# Substitutions in a minibinder against a Nocardioides aurantiacus receiver domain protein

The target was a response regulator receiver domain-containing protein from Nocardioides aurantiacus.

Target sequence: MQTTAAMPTVEPSVGSRTVLIVDDVEESRDLLMWQLERDSQLHVIGQAADGQEAVARAAELQPDLVVLDLNMPRRDGLTTIPQLYNVAPRTRVVVLTSYNSQEALHAAADLGAVKCLLKGMRRADLLSALHRALGLAD

Starting minibinder: MRRLRLSPEQLEALREVVKAFLVVMYGRDPISKEFRREYEDALREMRAEDPKRFMRVMDRILERLARVDPRAVDVIERFERAFGGEERQ

Predicted structure:
């Protein structure tokens, strides 16, 4: 953790949007962060391992976008959505999950998720969907 | 000469780790081939662009696998053998 030789910094793009990643699998959060940080329009500013942490981090960070996995222990994902909007009313919630339960996806949409996506999308398609959820590219 | 591509042995080892890991972490439902492929592709991209980060992520995956599935020892050992001199400086 030495920083006397600062890494070169690239200034964030004007208008880049901030992202909070929520998934109980740390290694999957690392990969998603890797995928998103390569996009100049997105900037990951935090991670959370469950819904309670997600709400606390969203309140602190006020992200533009929350990418939320519904497949977390104790069925935490659906109840998290309205809590996120309560603490970060300008955020957009996108569900990105490994499950294809139509009942759960409809419930997430009813609770205010702006898009519901399945893991396994190609990176370009994922980024395009996230951009559209934020109103960036169409 | 920069050798960022995976050898066939390294690619096979990576694929087996990913398969075992996703089954353990998400295996209540069938793991789609698309999810597994995208996970593998993201790791391969990470390795090509940031090999140290790739190894840190893989070390965490292997550590988790060892903790939650003791029967994965052969998969873990194969990965460690195939990547044992890579990007460790």
């Amino acid at each position: 953790m030495q920083t006397t030789a600062a890494m070169p910094t690239v200034e964030p793009s004007v208008g880049s949007r901030t992202v909070l990643i929520v998934d109980d699998v740390e290694e999957s959060r690392d990969l998603l962060m890797w995928q998103l940080e390569r996009d100049s329009q997105l900037h990951v500013i935090g991670q959370a391992a469950d819904g309670q942490e997600a709400v606390a981090r969203a309140a602190e960070l006020q992200p533009d976008l929350v990418v939320l996995d519904l497949n977390m222990p104790r069925r935490d994902g659906l109840t998290t959505i309205p809590q996120l909007y309560n603490v970060a009313p300008r955020t957009r919630v996108v569900v990105l999950t490994s499950y294809n339960s139509q009942e759960a996806l409809h419930a997430a949409a009813d609770l205010g998720a702006v898009k519901c996506l399945l893991k396994g999308m190609r990176r370009a398609d994922l980024l395009s969907a996230l951009h559209r959820a934020l109103g960036l590219a169409d | 000469m920069r050798r960022l591509r995976l050898s066939p042995e390294q690619l096979e080892a990576l694929r087996e780790v990913v398969k075992a890991f996703l089954v353990v972490m998400y295996g209540r439902d069938p793991i789609s081939k698309e999810f597994r492929r995208e996970y593998e592709d993201a790791l391969r991209e990470m390795r090509a662009e940031d090999p140290k980060r790739f190894m840190r992520v893989m070390d965490r995956i292997l550590e988790r696998l060892a903790r939650v599935d003791p029967r994965a020892v052969d998969v873990i050992e194969r990965f460690e053998r195939a990547f044992g001199g890579e990007e460790r400086q």

All structures and binding effects described here are computed predictions, not measurements.

## Trial 1: E45R

E45R scored far below the starting design, which remained the working design. Binder Glu45, in helix 2, had lain at the edge of contact with target Trp34, Arg38 and Arg123. The variant could not be docked with confidence, plausibly because the new positive charge faced two arginines.

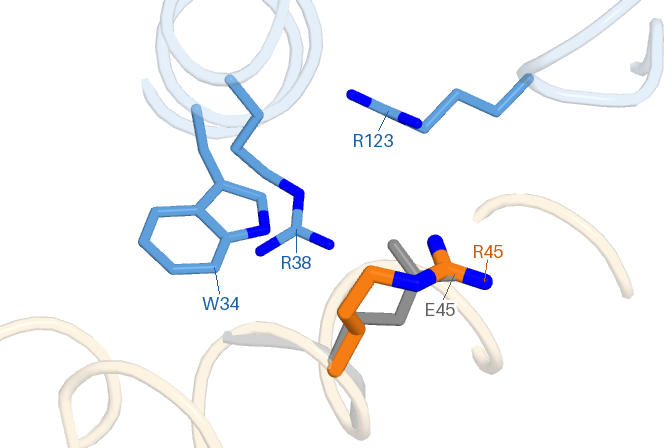
E45R superposed on the earlier pose near target Trp34, Arg38 and Arg123, with the old side chain gray, the new one orange and target residues blue. In every panel, a dashed line is a polar contact in that particular model; a bond that most other predictions lack is treated as absent in the text.

## Trial 2: Y39L

With Y39L, the design fell far below the working design. Binder Tyr39, in helix 2, had hydrogen-bonded to target Ser28 and packed against Ser28 and Leu31. Leucine lacks both the ring and the hydroxyl, which may explain why no reliable complex was predicted.

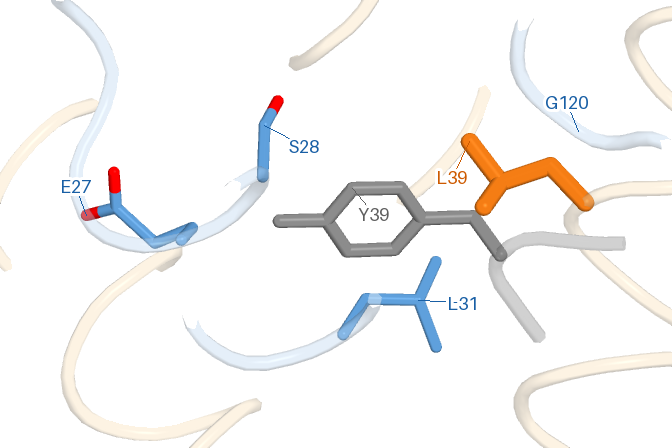
Y39L beside target Glu27, Ser28, Leu31 and Gly120.

## Trial 3: A20L/D29G/F35G

A20L/D29G/F35G scored below the working design. Binder position 20 made no lasting contact before or after. The binder's loop residue Asp29 had rested on target Tyr99, and its helix 2 residue Phe35 on Ser98 and Lys119; the glycines gave up these contacts. Binder Tyr26 also lost its hydrogen bond to target Asp23. No single substitution could be held responsible.

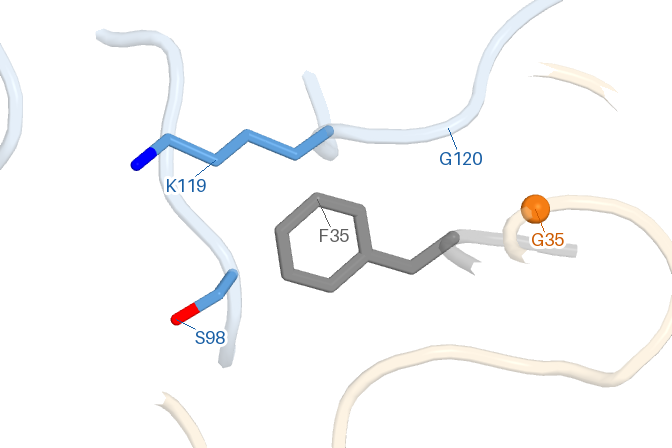
F35G with target Ser98, Lys119 and Gly120.

## Trial 4: F21L

F21L came in below the working design. In binder helix 1, Phe21 had covered target Val25 and Glu27, whereas leucine reached only Glu27. Binder Tyr26 lost its contacts with target Asp23 and Val25 as well. Despite gains in helix 2, the site appeared to prefer a broad ring.

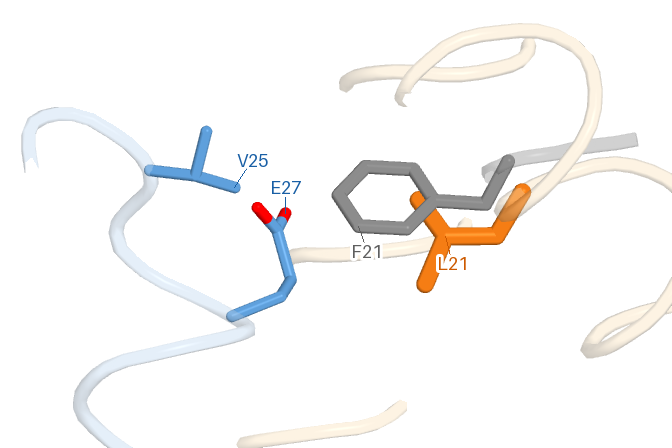
F21L next to target Val25 and Glu27.

## Trial 5: F54Y

F54Y scored above the working design and replaced it. Neither residue at this helix 3 position held a steady contact with the target, so the added hydroxyl probably acted indirectly. Elsewhere, binder Tyr39 gained a hydrogen bond to the backbone of target Ser28, binder Glu45 a salt bridge to target Arg123, and binder Arg60 packing against target Glu26.

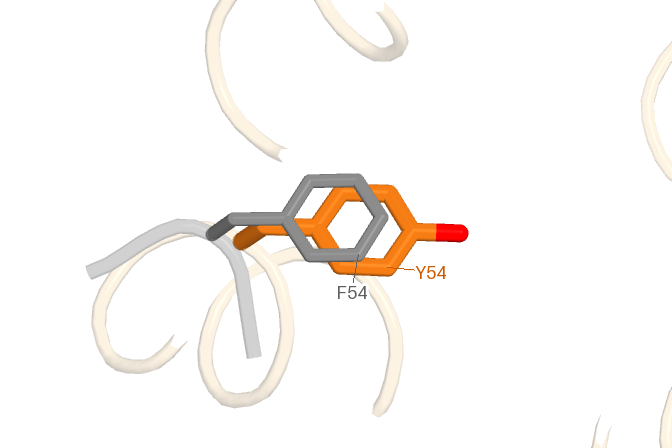
F54Y, with no target residue near enough to draw.

## Trial 6: R60L

R60L put the design below the working design, now the Tyr54 variant. Binder Arg60, in helix 3, had packed against target Glu26 and Glu27 and formed salt bridges with Glu26 and Asp30. Leucine kept only the Glu27 contact. In this background, the lost charge pairing and reduced packing were likely costs.

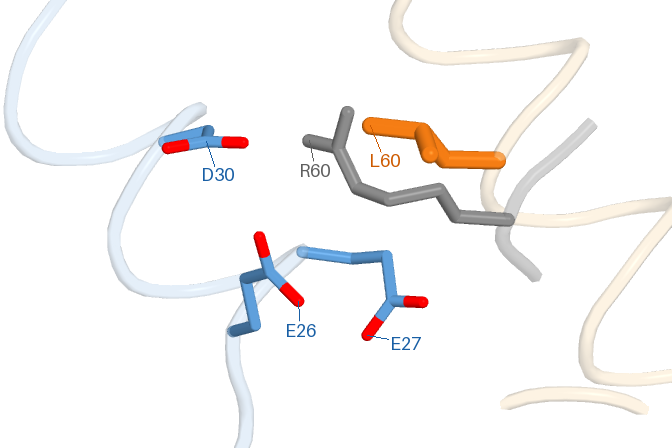
R60L facing target Glu26, Glu27 and Asp30.

## Trial 7: S32Q

S32Q scored below the working design. The binder's loop residue Ser32 had only grazed target Lys119, and glutamine made no stable contact. Binder Tyr26 lost its hydrogen bond to target Asp23, and binder Asp29 left target Tyr99. The longer side chain may have shifted the loop, although the local contacts explained little.

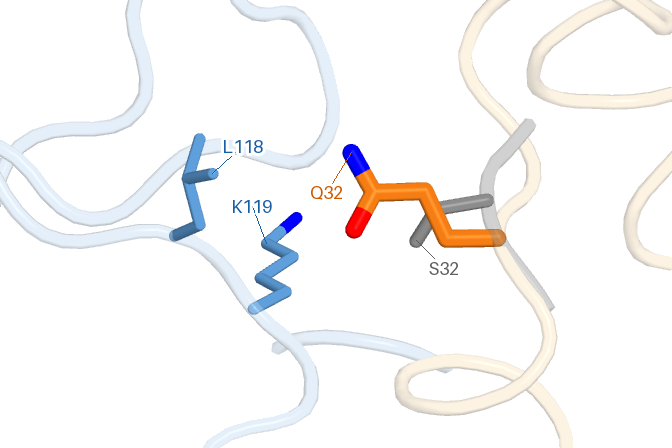
S32Q near target Leu118 and Lys119.

## Trial 8: P30A/F35G/A42E

P30A/F35G/A42E scored above the working design, and all three substitutions were carried forward. Binder Ala42, in helix 2, had packed only against target Leu31. Glu42 instead packed against and hydrogen-bonded to target Trp34 and Gln35, and formed a salt bridge with Arg123, a good chemical match for a carboxylate.

P30A removed the loop's proline contact with target Tyr99, and F35G removed the ring from target Ser98 and Lys119, while binder Ile31 gained contact with Lys119. Glu42 was a plausible source of the gain, but it was not tested alone.

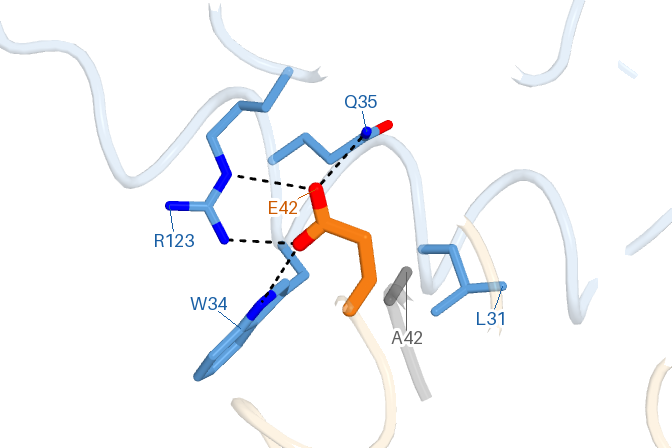
A42E among target Leu31, Trp34, Gln35 and Arg123.

## Trial 9: A30T/Y39K/E42F

A30T/Y39K/E42F scored far below the new working design. Binder Ala30 had scarcely reached target Ser98, but binder Tyr39 had packed against target Leu31 and Gly120, and binder Glu42 had held a polar network. The variant had no dependable binding mode. Loss of the ring at 39, the carboxylate at 42, or both could account for this.

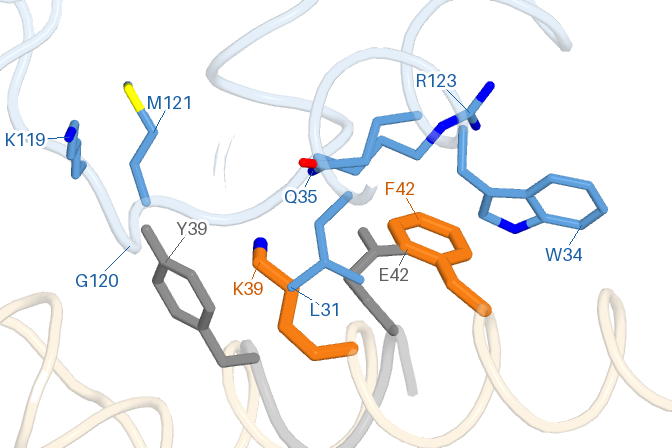
E42F and Y39K with target Leu31, Trp34, Gln35, Lys119, Gly120, Met121 and Arg123.

## Trial 10: Y26F/E45H/R64Y

Y26F/E45H/R64Y landed far below the working design. Binder Tyr26, in helix 1, had hydrogen-bonded to target Ser28 and Lys119, and phenylalanine lacks its hydroxyl. The other substitutions removed charges that had paired binder Glu45 with target Arg38 and Arg123, and binder Arg64 with target Glu27. The predicted complex was too uncertain to show which loss mattered most.

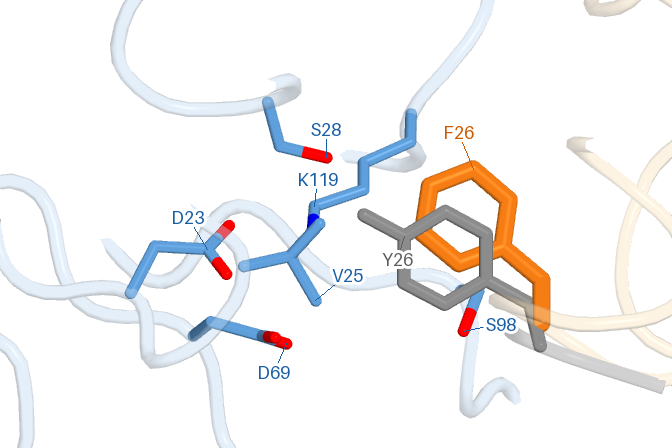
Y26F superposed on the earlier pose, with target Asp23, Val25, Ser28, Asp69, Ser98 and Lys119.

## Trial 11: D74G

D74G scored about level with the working design and was not kept. This position in binder helix 4 had no persistent target contact with either residue. Binder Ala30 gained a backbone hydrogen bond to target Tyr99 and binder Tyr26 lost packing on target Val25, with little net effect.

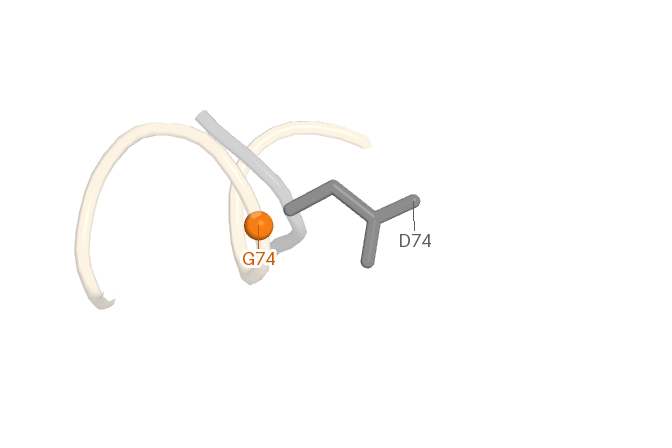
D74G, with no target residue within drawing range.

## Trial 12: F21W

F21W lifted the design above the working design and was retained. Binder Phe21 had by then packed only against target Glu27. Tryptophan kept that contact, added a hydrogen bond to Glu27 and reached target Leu31. The indole probably suited the site because it offers both a wide nonpolar face and an NH donor. Binder Arg53 and Arg56 gained salt bridges to target Asp30, while binder Tyr26 traded its contacts with target Val25 and Ser28 for one with Asn71.

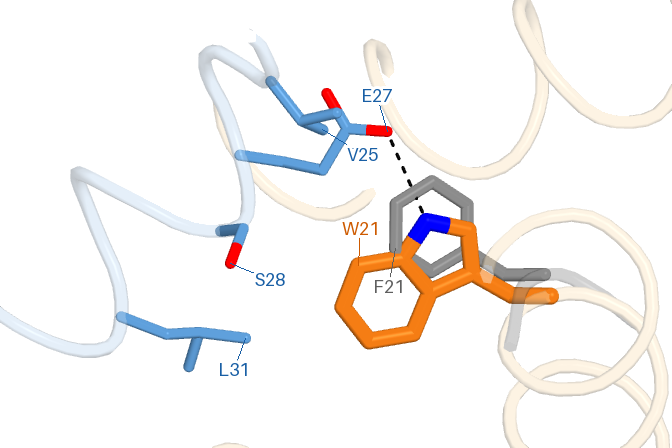
F21W alongside target Val25, Glu27, Ser28 and Leu31.

## Trial 13: M25L/R60L/L62V

M25L/R60L/L62V roughly matched the working design, which stayed unchanged. Binder Leu25 packed against target Val25 as methionine had, and binder position 62 remained out of steady contact. Binder Leu60 gave up the salt bridge to target Glu26 but, unlike in trial 6, kept packing on both Glu26 and Glu27. The cost of R60L therefore seemed to depend on its background or on the accompanying substitutions.

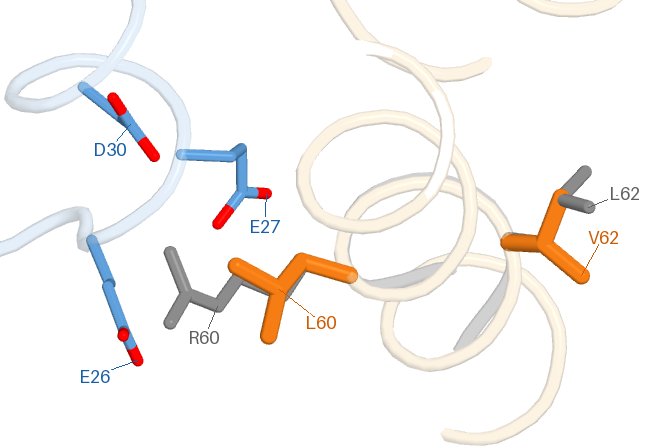
R60L and L62V with target Glu26, Glu27 and Asp30.

## Trial 14: Y26S/E45W/R56N

Y26S/E45W/R56N scored below the working design. Binder Tyr26 had packed against target Asn71, Ser98 and Lys119 and hydrogen-bonded to Lys119, whereas the short serine just brushed Ser98. Binder Trp45 lay against target Trp34 and Arg123 but lost both of glutamate's salt bridges, and binder Asn56 lost arginine's bridge to target Asp30. Any of these losses could have contributed.

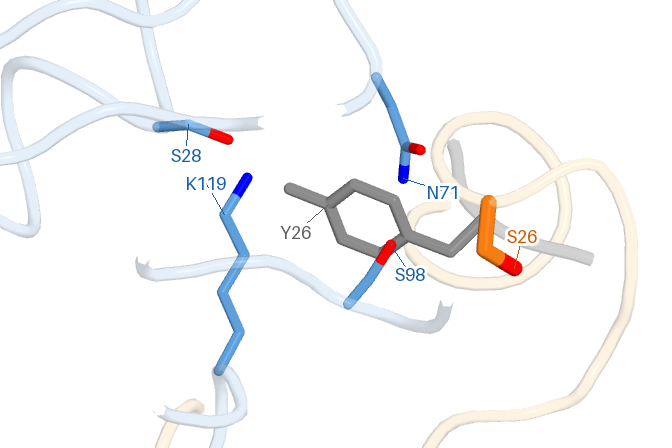
Y26S near target Ser28, Asn71, Ser98 and Lys119.

## Trial 15: W21I/Y26W/E42Q

W21I/Y26W/E42Q also finished below the working design. Binder Ile21 still touched target Glu27 but lost the hydrogen bond and the contact with target Leu31. Binder Trp26 packed against target Ser98, Lys119 and Gly120, with a backbone hydrogen bond to Ser98 replacing tyrosine's bond to Lys119. Binder Gln42 packed more widely than glutamate but lacked the salt bridge to target Arg123. The new packing apparently did not offset the combined losses.

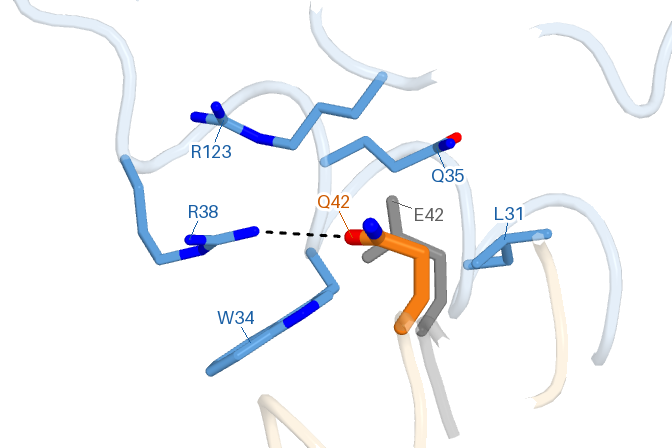
E42Q surrounded by target Leu31, Trp34, Gln35, Arg38 and Arg123.

## Trial 16: Y39D/E45D/I61K

Y39D/E45D/I61K scored far below the working design. It put charges where binder Tyr39 had packed against target Leu31 and Gly120, and binder Ile61 against target Glu27. It also shortened the acid at binder position 45 that had reached target Arg38 and Arg123. No convincing complex was predicted. Loss of Tyr39 may have been enough, given trial 2, so the effect of aspartate at 45 remained unresolved.

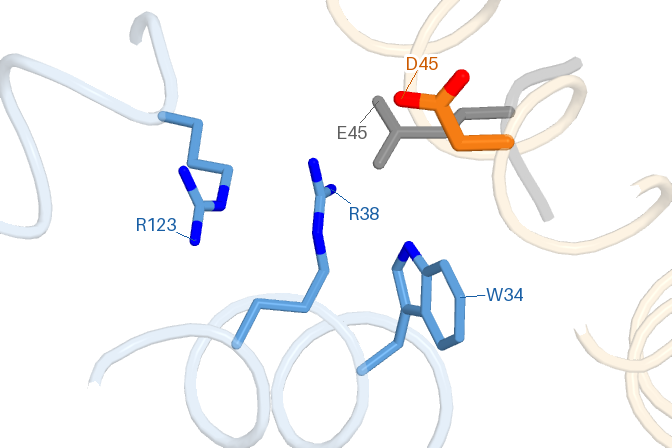
E45D opposite target Trp34, Arg38 and Arg123.

## Final design and target preferences

The best design came from trial 12 and carried F21W/P30A/F35G/A42E/F54Y. It scored far above the starting design, and its interface was predicted with confidence.

Final sequence: MRRLRLSPEQLEALREVVKAWLVVMYGRDAISKEGRREYEDELREMRAEDPKRYMRVMDRILERLARVDPRAVDVIERFERAFGGEERQ

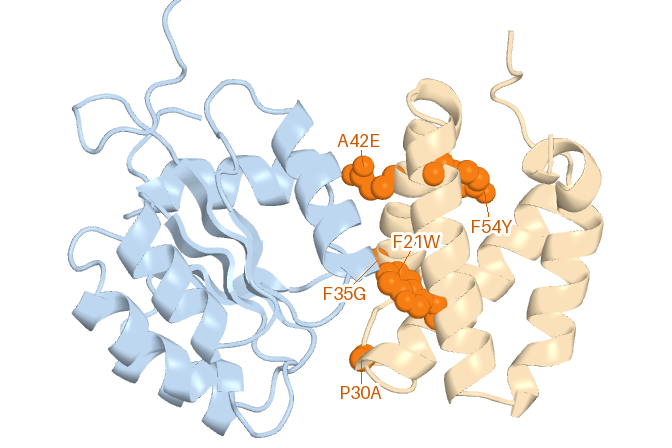
The final complex, with the target pale blue, the binder pale orange and the side chains that differ from the start as orange spheres.

The predictions favored aromatic residues at three binder positions. Tryptophan at 21 spanned target Glu27 and Leu31 and outscored phenylalanine, which in turn outscored leucine. Tyr39 covered target Leu31 and Gly120, and every variant lacking it scored far lower. Tyr26 engaged target Asn71, Ser98 and Lys119, although its replacements were tested only in combination.

They also favored complementary charges. Binder Glu42, Glu45 and Glu49 faced target Arg38 and Arg123, while binder Arg53, Arg56, Arg60 and Arg64 faced the acidic stretch of target Glu26, Glu27, Asp30 and Glu37. Nonpolar binder residues filled in between, with Met25 on target Val25, Leu43 on target Leu31 and Met46 on target Trp34. Tyrosine was preferred at binder position 54 despite making no steady contact.

The changes to avoid, by these predictions, were a positive charge at binder position 45, loss of the ring at 21 or 39, and glutamine at 32. Removing the acid at 42 or the tyrosine at 26 appeared risky, whereas Phe35 was dispensable in one combination and the value of Arg60 depended on context.